The target is the lysine N-acyltransferase MbtK from Pseudonocardiaceae.

Target sequence: MRPPLSARVAHAEGADLDLIYRWMSHPHVAAYWEQAWTRSRWQTQLLDHLAGPRCLPMVVSDGDVPVAYVEVYRVELDRLAGFHPARPGDLGLHLAIGDQDRTGAGLGTRILRAVVAGLFAAEPRCTRILAEPDVGNTRSLHAFAAAGFTDHGEIQLPEKTAALLIRERG

Starting minibinder sequence: MSDEPVLNLSEADRALLAEAIEAGERDDPDPDRVSERYQDLLFGLLAGRLTREDVEAAIARARAR

Co-folded model of the target and the binder:
């Protein structure tokens, strides 16, 4: 039996902050997130997320071992709402897998499936979960596709051309 | 469907949020407003900005209207 995945809201201090800071500085993560910031800037960002209504910063663990940083955001409060007609309750998802050696479709897909199931269970009125990875991020695109996200075309954001990916409820 | 929900939200919290939606729908059934209120409560609970008591108070206020 595989250890269970779990997700919880990140703390903006201590081990969670150190972990997120370190992960987001890894080249394979930073190449697409472009958030290899200082530790103090990450702390400010996490505090802003926790205090505000738009985004939940989360740590995903495989058993007791943290494996990924996830952001769950409300599309209606995000710039994404300006690029695609939003539905009430739409949620968006960003994923960074910390361990470079674990960036294959297996772990990423597993995390995406679990988070999607958790979000749909937690918010019964949410019918869609959206993602907008860079079109060049092939590993991410494969993981999302394997987790049941479908491609709804490209959108042009100020910093990237993104694939608009949607996971419908059911 | 063997994947368990991964969010740290108990069945009691889920039931409480469902009750808050029901009370809010009776007060204002606009689907956009219902969804917005639900997400405010859910995110607030998960982030630690709201307690169960805060949600219970919101339900009580909606029912008193």
């Amino acid at each position: 039996m595989r250890p269970p995945l779990s997700a919880r809201v990140a703390h903006a201090e201590g081990a969670d902050l150190d972990l997120i800071y370190r992960w987001m500085s890894h080249p394979h993560v930073a190449a697409y997130w472009e958030q290899a910031w200082t530790r103090s800037r990450w702390q400010t960002q996490l505090l802003d997320h926790l205090a505000g209504p738009r985004c939940l910063p989360m740590v995903v663990s495989d058993g007791d071992v943290p494996v990924a940083y996830v952001e769950v955001y409300r599309v209606e409060l995000d710039r994404l709402a300006g690029f695609h007609p939003a539905r009430p309750g739409d949620l968006g998802l960003h994923l960074a897998i910390g361990d470079q050696d674990r960036t294959g479709a297996g772990l990423g897909t597993r995390i995406l499936r679990a988070v999607v199931a958790g979000l749909f269970a937690a918010e019964p009125r949410c019918t869609r979960i959206l993602a907008e990875p860079d079109v060049g991020n092939t590993r991410s695109l494969h993981a999302f596709a394997a987790a049941g996200f479908t491609d709804h075309g490209e959108i042009q954001l100020p910093e990237k051309t993104a694939a608009l990916l949607i996971r419908e409820r059911g | 469907m063997s994947d368990e929900p991964v969010l740290n939200l108990s069945e009691a919290d889920r039931a409480l949020l469902a009750e808050a939606i029901e009370a809010g729908e009776r007060d204002d059934p606009d689907p956009d407003r219902v969804s917005e209120r639900y997400q405010d409560l859910l995110f607030g609970l998960l982030a630690g900005r709201l307690t169960r008591e805060d949600v219970e108070a919101a339900i009580a206020r909606a029912r008193a209207r």

Nothing here is measured: every structure and outcome is a computed prediction.

## Variant 1

The starting design is the first baseline. Its V6 lies against target L5–A7 and A114, with a backbone hydrogen bond to A7. Binder L7 contacts target M58 and G118, and binder E25 forms a salt bridge with target R125. If we swap in V6D, L7F and E25D, does the binder hold on any differently?

Result: Yes, it is predicted to lose hold. Binder F7 reaches more of the target, but D6 loses the backbone bond and D25 the salt bridge. A charge probably suits the nonpolar spot at 6 poorly, and aspartate may be too short at 25.

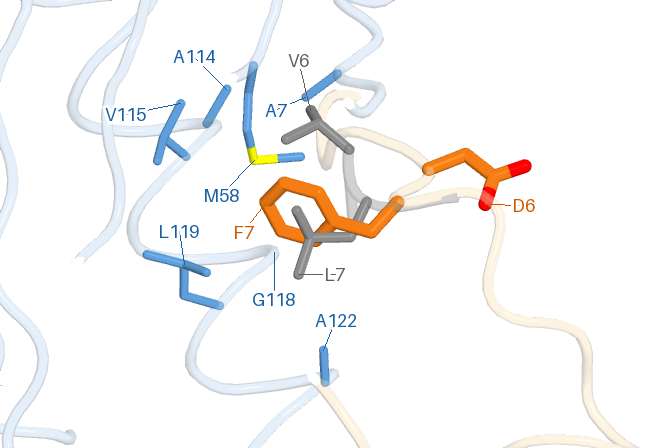
L7F and V6D near target A7, M58 and A114, with old side chains gray, new ones orange and target residues blue. Throughout, dashed lines are the polar contacts of just the one model drawn; the discussion ignores those that don't recur across predictions.

## Variant 2

Binder F43 nestles among target R54, C55, L56, R74 and L91. Binder L46 also meets target L56, and binder D3 grazes target R113. Would you keep the D3N, F43L, L46R variant or drop it?

Result: Drop it; predicted binding suffers badly. No reliable bound arrangement emerges. Removing the ring and adding a charge beside target L56 may spoil a hydrophobic anchor.

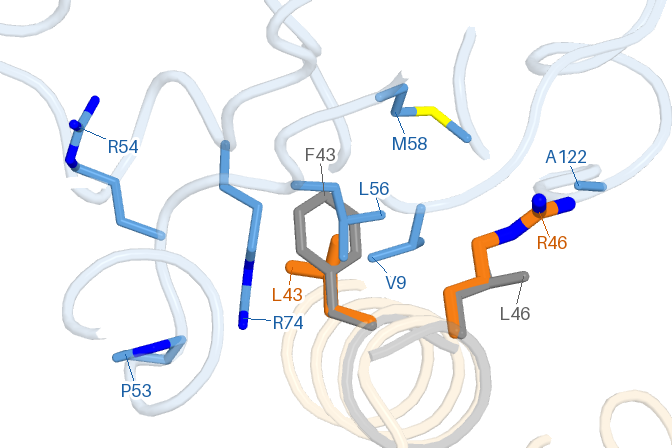
F43L and L46R laid onto the baseline pose, near target R54, L56 and R74.

## Variant 3

Binder V6 pairs with the backbone of target A7, and binder D32 brushes target P88. Binder D40 forms a salt bridge with target R74, while binder R49 hydrogen-bonds to the backbone of target L50 and G52. Quick sanity check on V6S, D32A, D40E and R49Q: gain, loss, or wash?

Result: A large predicted loss. All four new residues only skim the target. The missing hydrogen bonds and salt bridge probably share the blame.

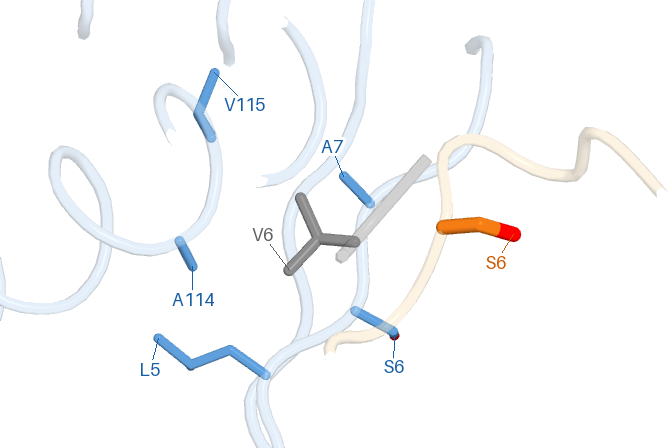
V6S beside target L5, S6, A7 and A114.

## Variant 4

Binder D32 sits near target P88, and binder L42 rests on target A122. Binder F43 fills the site around target L56, and binder R49 grips target L50–G52. Does swapping in D32F, L42N, F43R and R49I change the binder's hold?

Result: Yes, the predicted hold is far weaker. The binder cannot be placed with confidence, plausibly because two hydrophobic contacts turn polar and isoleucine cannot supply arginine's hydrogen bonds.

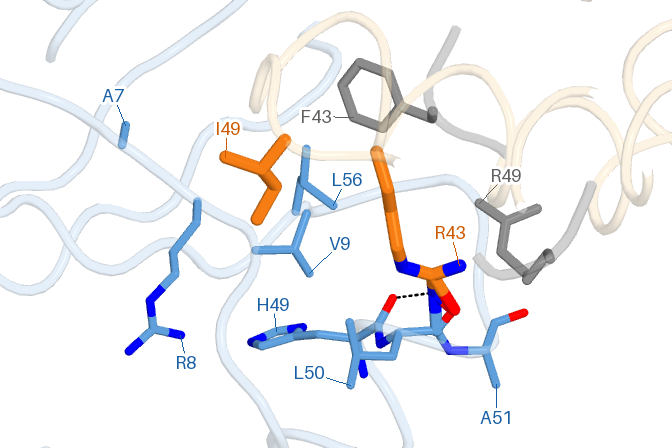
F43R and R49I with target V9, L50, A51 and L56.

## Variant 5

Binder Q39 hydrogen-bonds to target R74, E123 and the G89 backbone. Binder L42 contacts target A122, while binder D3 hardly reaches the target. Would you keep or drop D3E, Q39N and L42I?

Result: Drop them; computed binding falls sharply. Binder I42 still meets target A122 and binder E3 has no stable partner, but binder N39 merely leans on target R74. One carbon shorter, asparagine probably cannot span glutamine's hydrogen-bond network.

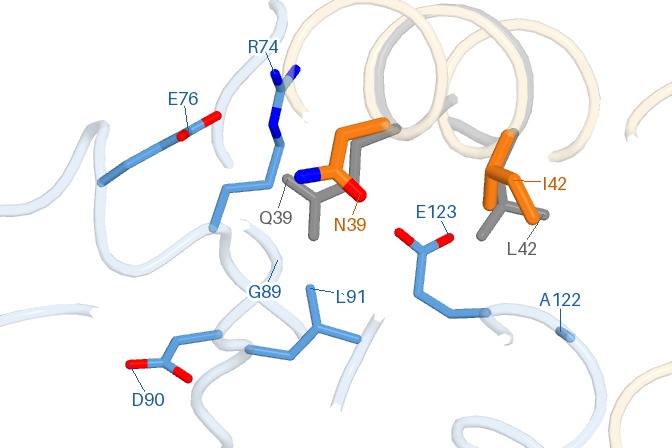
Q39N and L42I near target R74, G89, A122 and E123.

## Variant 6

Binder N8 and I21 lightly touch target A7 and R125, respectively. Binder S35 contacts target P88 and bonds to the target's G89 backbone, while binder L45 has no lasting contact. Quick check on N8D, I21L, S35T and L45Y: gain, loss, or wash?

Result: A predicted gain, and all four substitutions enter the baseline. Binder D8 makes a backbone hydrogen bond with target A7 and lies against target R8. Binder L21 covers target P124 and R125, and that arginine gains hydrogen bonds with binder T35 and the binder's P31 backbone. Binder Y45 stays unengaged. A closer fit at both patches may explain the gain, though no substitution is tested alone.

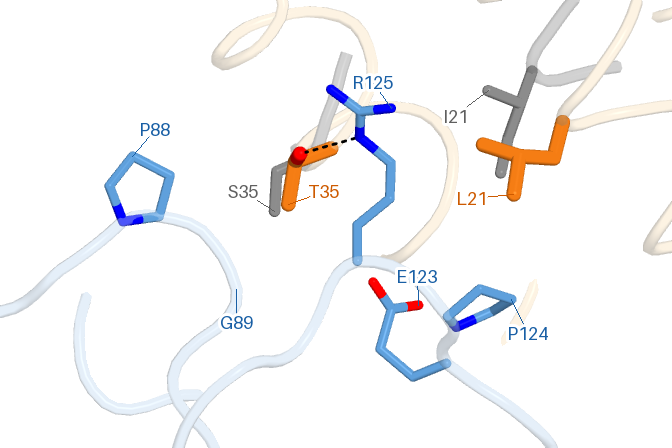
S35T and I21L beside target P88, P124 and R125.

## Variant 7

Binder L21 contacts target P124 and R125, the backbone of binder P31 bonds to that arginine, and binder R14 grazes target A121. With R14N, L21W and P31D swapped in, does the binder hold on differently?

Result: Yes, its modelled hold weakens. Binder N14 has no stable contact, and binder W21 keeps only target P124. Target R125 loses its bonds to binder positions 31 and 35, gaining one to binder P29. The bulky tryptophan or the loss of proline may unsettle this corner.

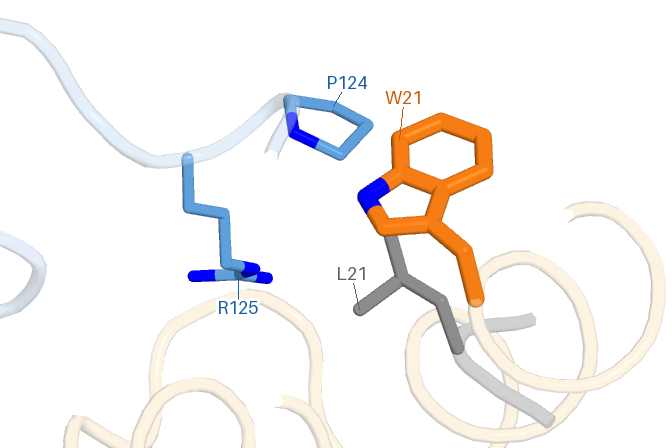
L21W beside target P124 and R125.

## Variant 8

In this baseline, binder E4 and V6 only skim the surface around target L5, and binder A18 has no stable contact. Would you keep the E4D, V6I, A18R variant or drop it?

Result: Either way; predicted binding hardly shifts, so the baseline stays. Binder I6 settles against target L5–A7, A114 and V115 and bonds to the A7 backbone, while binder D4 and R18 contribute little contact. Binder L7 slips off target L119, perhaps offsetting the added packing.

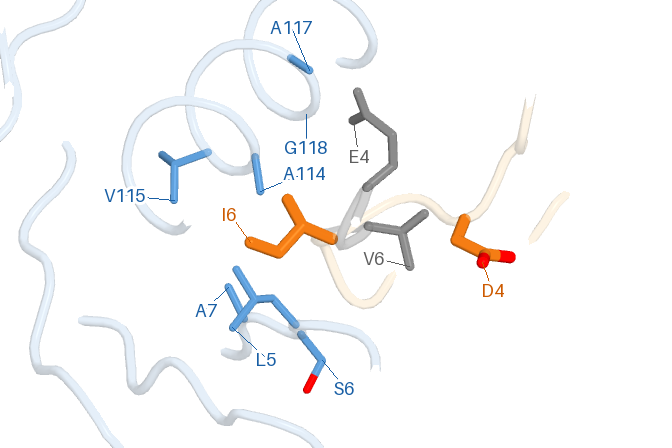
V6I and E4D near target L5, A7, A114 and V115.

## Variant 9

Binder L21 and T35 both engage target R125, binder Q39 hydrogen-bonds to target R74 and G89, and binder A47 contacts target L50. Quick sanity check on L21Q, T35E, Q39W and A47L: gain, loss, or wash?

Result: A large computed loss. Binder W39 and L47 find new packing, but the hydrogen bonds at 35 and 39 vanish, binder Q21 leaves target P124, and binder D8 releases target A7. Extra bulk seems a poor replacement for well-placed polar groups.

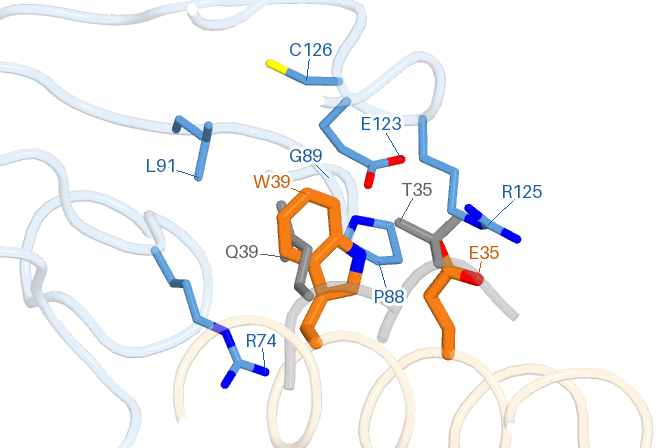
Q39W and T35E among target R74, P88, G89 and E123.

## Variant 10

Binder L7 contacts target M58, G118 and L119, and binder D8 and P31 bond to target A7 and R125, respectively. Binder Y38 lies on target E123 and P124, bonding to the target's A122 backbone. If we swap in L7D, D8F, P31E and Y38R, does the hold change?

Result: Not really; it is predicted to be much as before, and the baseline stays. Binder D7 and E31 largely disengage, but F8 takes over the patch that L7 vacates. Binder R38 keeps the backbone bond and adds a salt bridge with target E123. These replacements probably balance the losses.

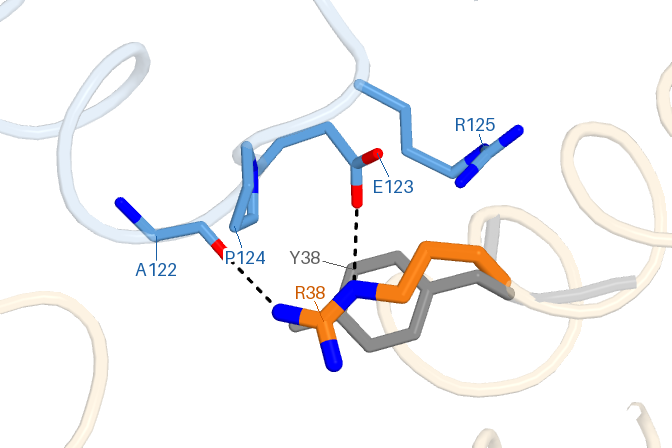
Y38R beside target A122, E123, P124 and R125.

## Variant 11

Binder E4 and V6 sit loosely near target L5, binder D8 engages target A7 and R8, and binder D32 rests on target P88. Would you keep or drop E4R, V6I, D8G and D32R?

Result: Either way; computed binding stays about level, and the baseline is unchanged. Binder I6 gains a backbone bond to target A7 as binder G8 loses one, and binder R4 is unengaged. Binder R32 forms a salt bridge with target E76, while target R125 loses its bonds to binder P31 and T35. The trades appear to cancel.

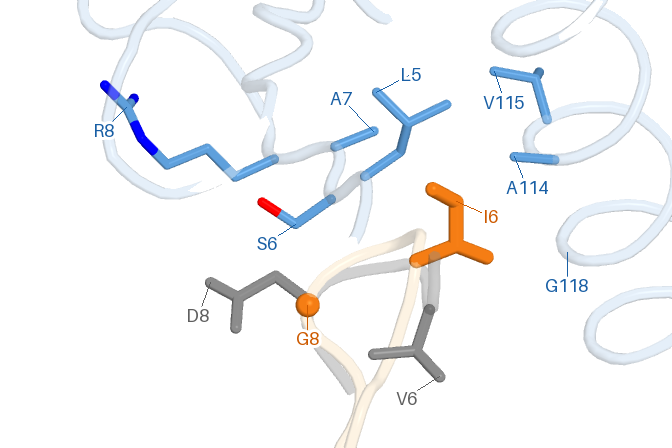
V6I and D8G near target A7, R8 and A114.

## Variant 12

Binder L7 covers target M58, G118 and L119, while binder D3 and V6 make only glancing contact. Quick check on D3Y, V6R and L7H: gain, loss, or wash?

Result: A large predicted loss. The loop shifts, leaving binder Y3 free and putting binder R6 and H7 by target V9 and R8. Binder D8 loses its bond to target A7. The likely problem is that, unlike in variant 10, no hydrophobic side chain takes the leucine's place.

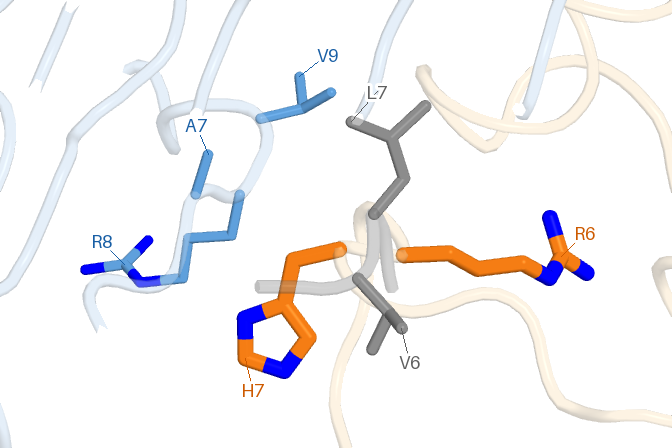
L7H and V6R near target A7, R8 and V9, with the old binder laid onto the new pose.

## Variant 13

Binder E4 and P5 brush the surface near target L5 and A114, and binder F43 contacts target R54–L56, R74 and L91. Does swapping in E4Q, P5L and F43L alter the binder's hold?

Result: Yes, it is expected to lose hold. Binder Q4 stays peripheral and binder L5 packs broadly, but binder L7 leaves target M58 and L119, and binder L43 reaches only target R74. Leucine probably underfills the ring's site.

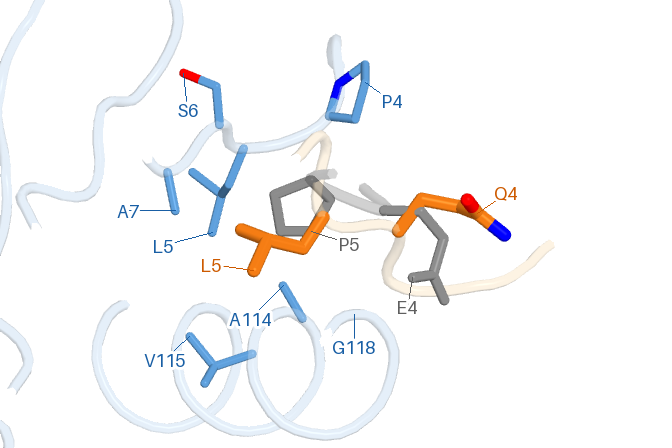
P5L and E4Q near target L5, A7 and A114.

## Variant 14

Binder D32 and T35 contact target P88, with the threonine also bonding to target R125. Binder L42 rests on target A122. Would you keep the D32R, T35S, L42F variant or drop it?

Result: Keep it; predicted binding improves, making this the baseline. Binder R32 pairs with target E76, binder F42 spans target A122 and E123, and binder F43 now reaches target V72. Binder S35 retains only target P88. The same salt bridge brings no net gain in variant 11, which hints that the larger ring at 42 helps, though its effect is not isolated.

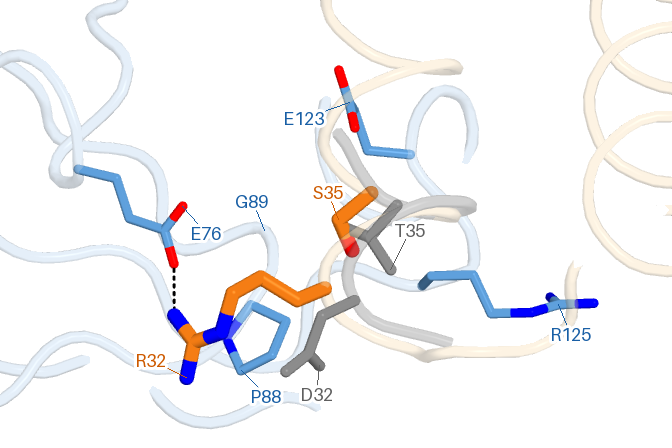
T35S and D32R near target E76, P88 and R125.

## Variant 15

Binder L7 contacts target M58 and G118, binder F43 sits among target R54–L56, V72–R74 and L91, and binder L46 meets target V9 and L56. Quick sanity check on L7Y, F43Y and L46F: gain, loss, or wash?

Result: A modelled loss. Binder Y7 and F46 touch more of the target. Binder Y43 bonds to the backbone of target V72 but leaves target Y73 and L91, and binder Q39 and F42 lose packing. The added bulk may nudge the helix out of place.

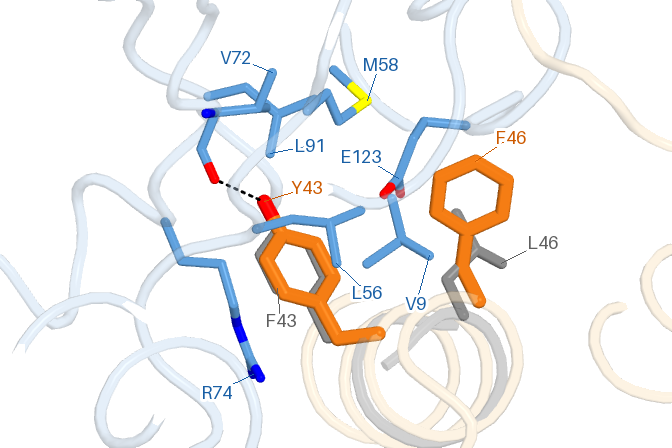
F43Y and L46F among target V9, L56, V72 and L91.

## Variant 16

Binder L7 lies on target M58, and binder Q39 bonds to target G89 and E123 beside target R74. Binder F42 covers target A122, and binder F43 fills the site by target L56. If we swap in L7K, Q39K, F42Y and F43M, does the binder hold on differently?

Result: Yes, the predicted hold is far weaker. No trustworthy placement is found, so contacts cannot explain why. Lysine may be repelled by target R74, and methionine may replace the ring poorly.

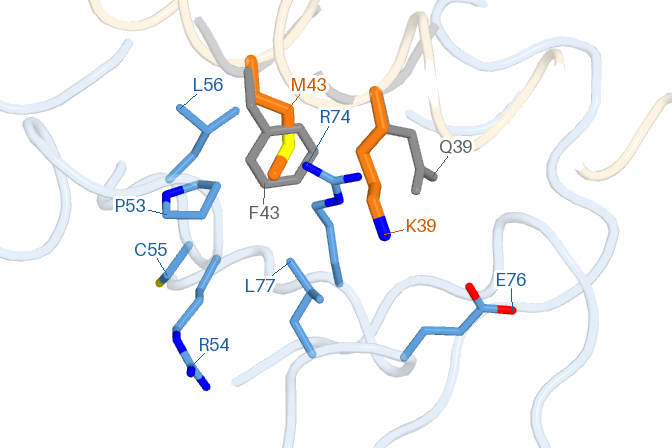
F43M and Q39K laid onto the baseline pose, near target R54, L56 and R74.

## Variant 17

Binder V6 engages target A7, A114 and V115, and binder L7 meets target M58 and G118. Binder V34 grazes target R125, while binder A47 contacts target L50. Would you keep or drop V6I, L7I, V34L and A47E?

Result: Drop them; predicted binding suffers. Each new residue keeps or adds packing, yet binder Q39 loses its bond to target E123, and binder F43 leaves target V72. The charge of binder E47, pressed against target L50 and L56, may be unfavorable.

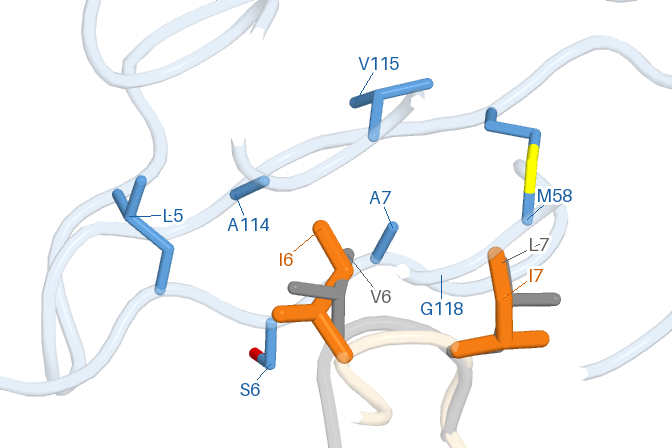
V6I and L7I near target A7, M58 and G118.

## What the target wants

The best design overall is variant 14, predicted to bind far better than the start. It carries N8D, I21L, D32R, L42F and L45Y, with position 35 back to serine.

Final sequence: MSDEPVLDLSEADRALLAEALEAGERDDPDPRRVSERYQDLFFGYLAGRLTREDVEAAIARARAR

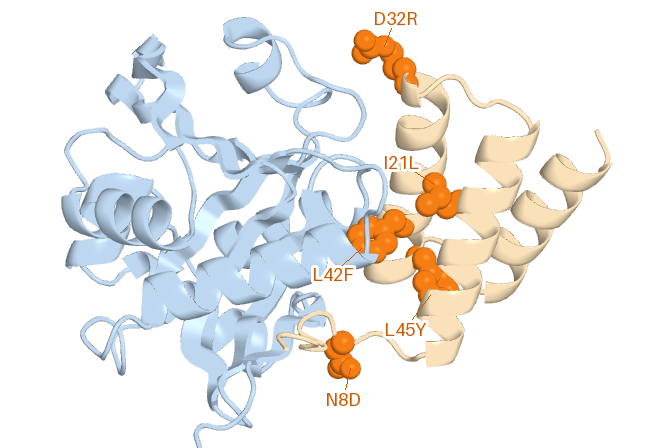
The final complex, with the target pale blue, the binder pale orange and side chains that differ from the start as orange spheres.

The predictions favor an interface centered on the binder's second helix. Position 43 needs phenylalanine in the site lined by target L56, R74 and L91, and position 39 needs glutamine to hydrogen-bond around target G89 and E123. Every variant that changes either fares worse, though always alongside other substitutions. Nearby, the favored design has hydrophobic binder F42 on target A122 and binder L46 on target V9 and L56.

Around this core, binder E25, R32 and D40 meet opposite charges on target R125, E76 and R74, respectively. Binder Y38 and R49 donate hydrogen bonds to the target backbone, and binder L21 lies against target P124 and R125. In the binder's opening loop, the predictions favor backbone pairing with target A7 through position 6 or 8, plus a hydrophobic side chain at 7 or 8 against target M58 and G118.

They argue against shortening or enlarging binder Q39, replacing binder F43 even with tyrosine, and placing charges on the target's nonpolar patches. Added contacts alone do not ensure better predicted binding, especially when the central ones are disturbed.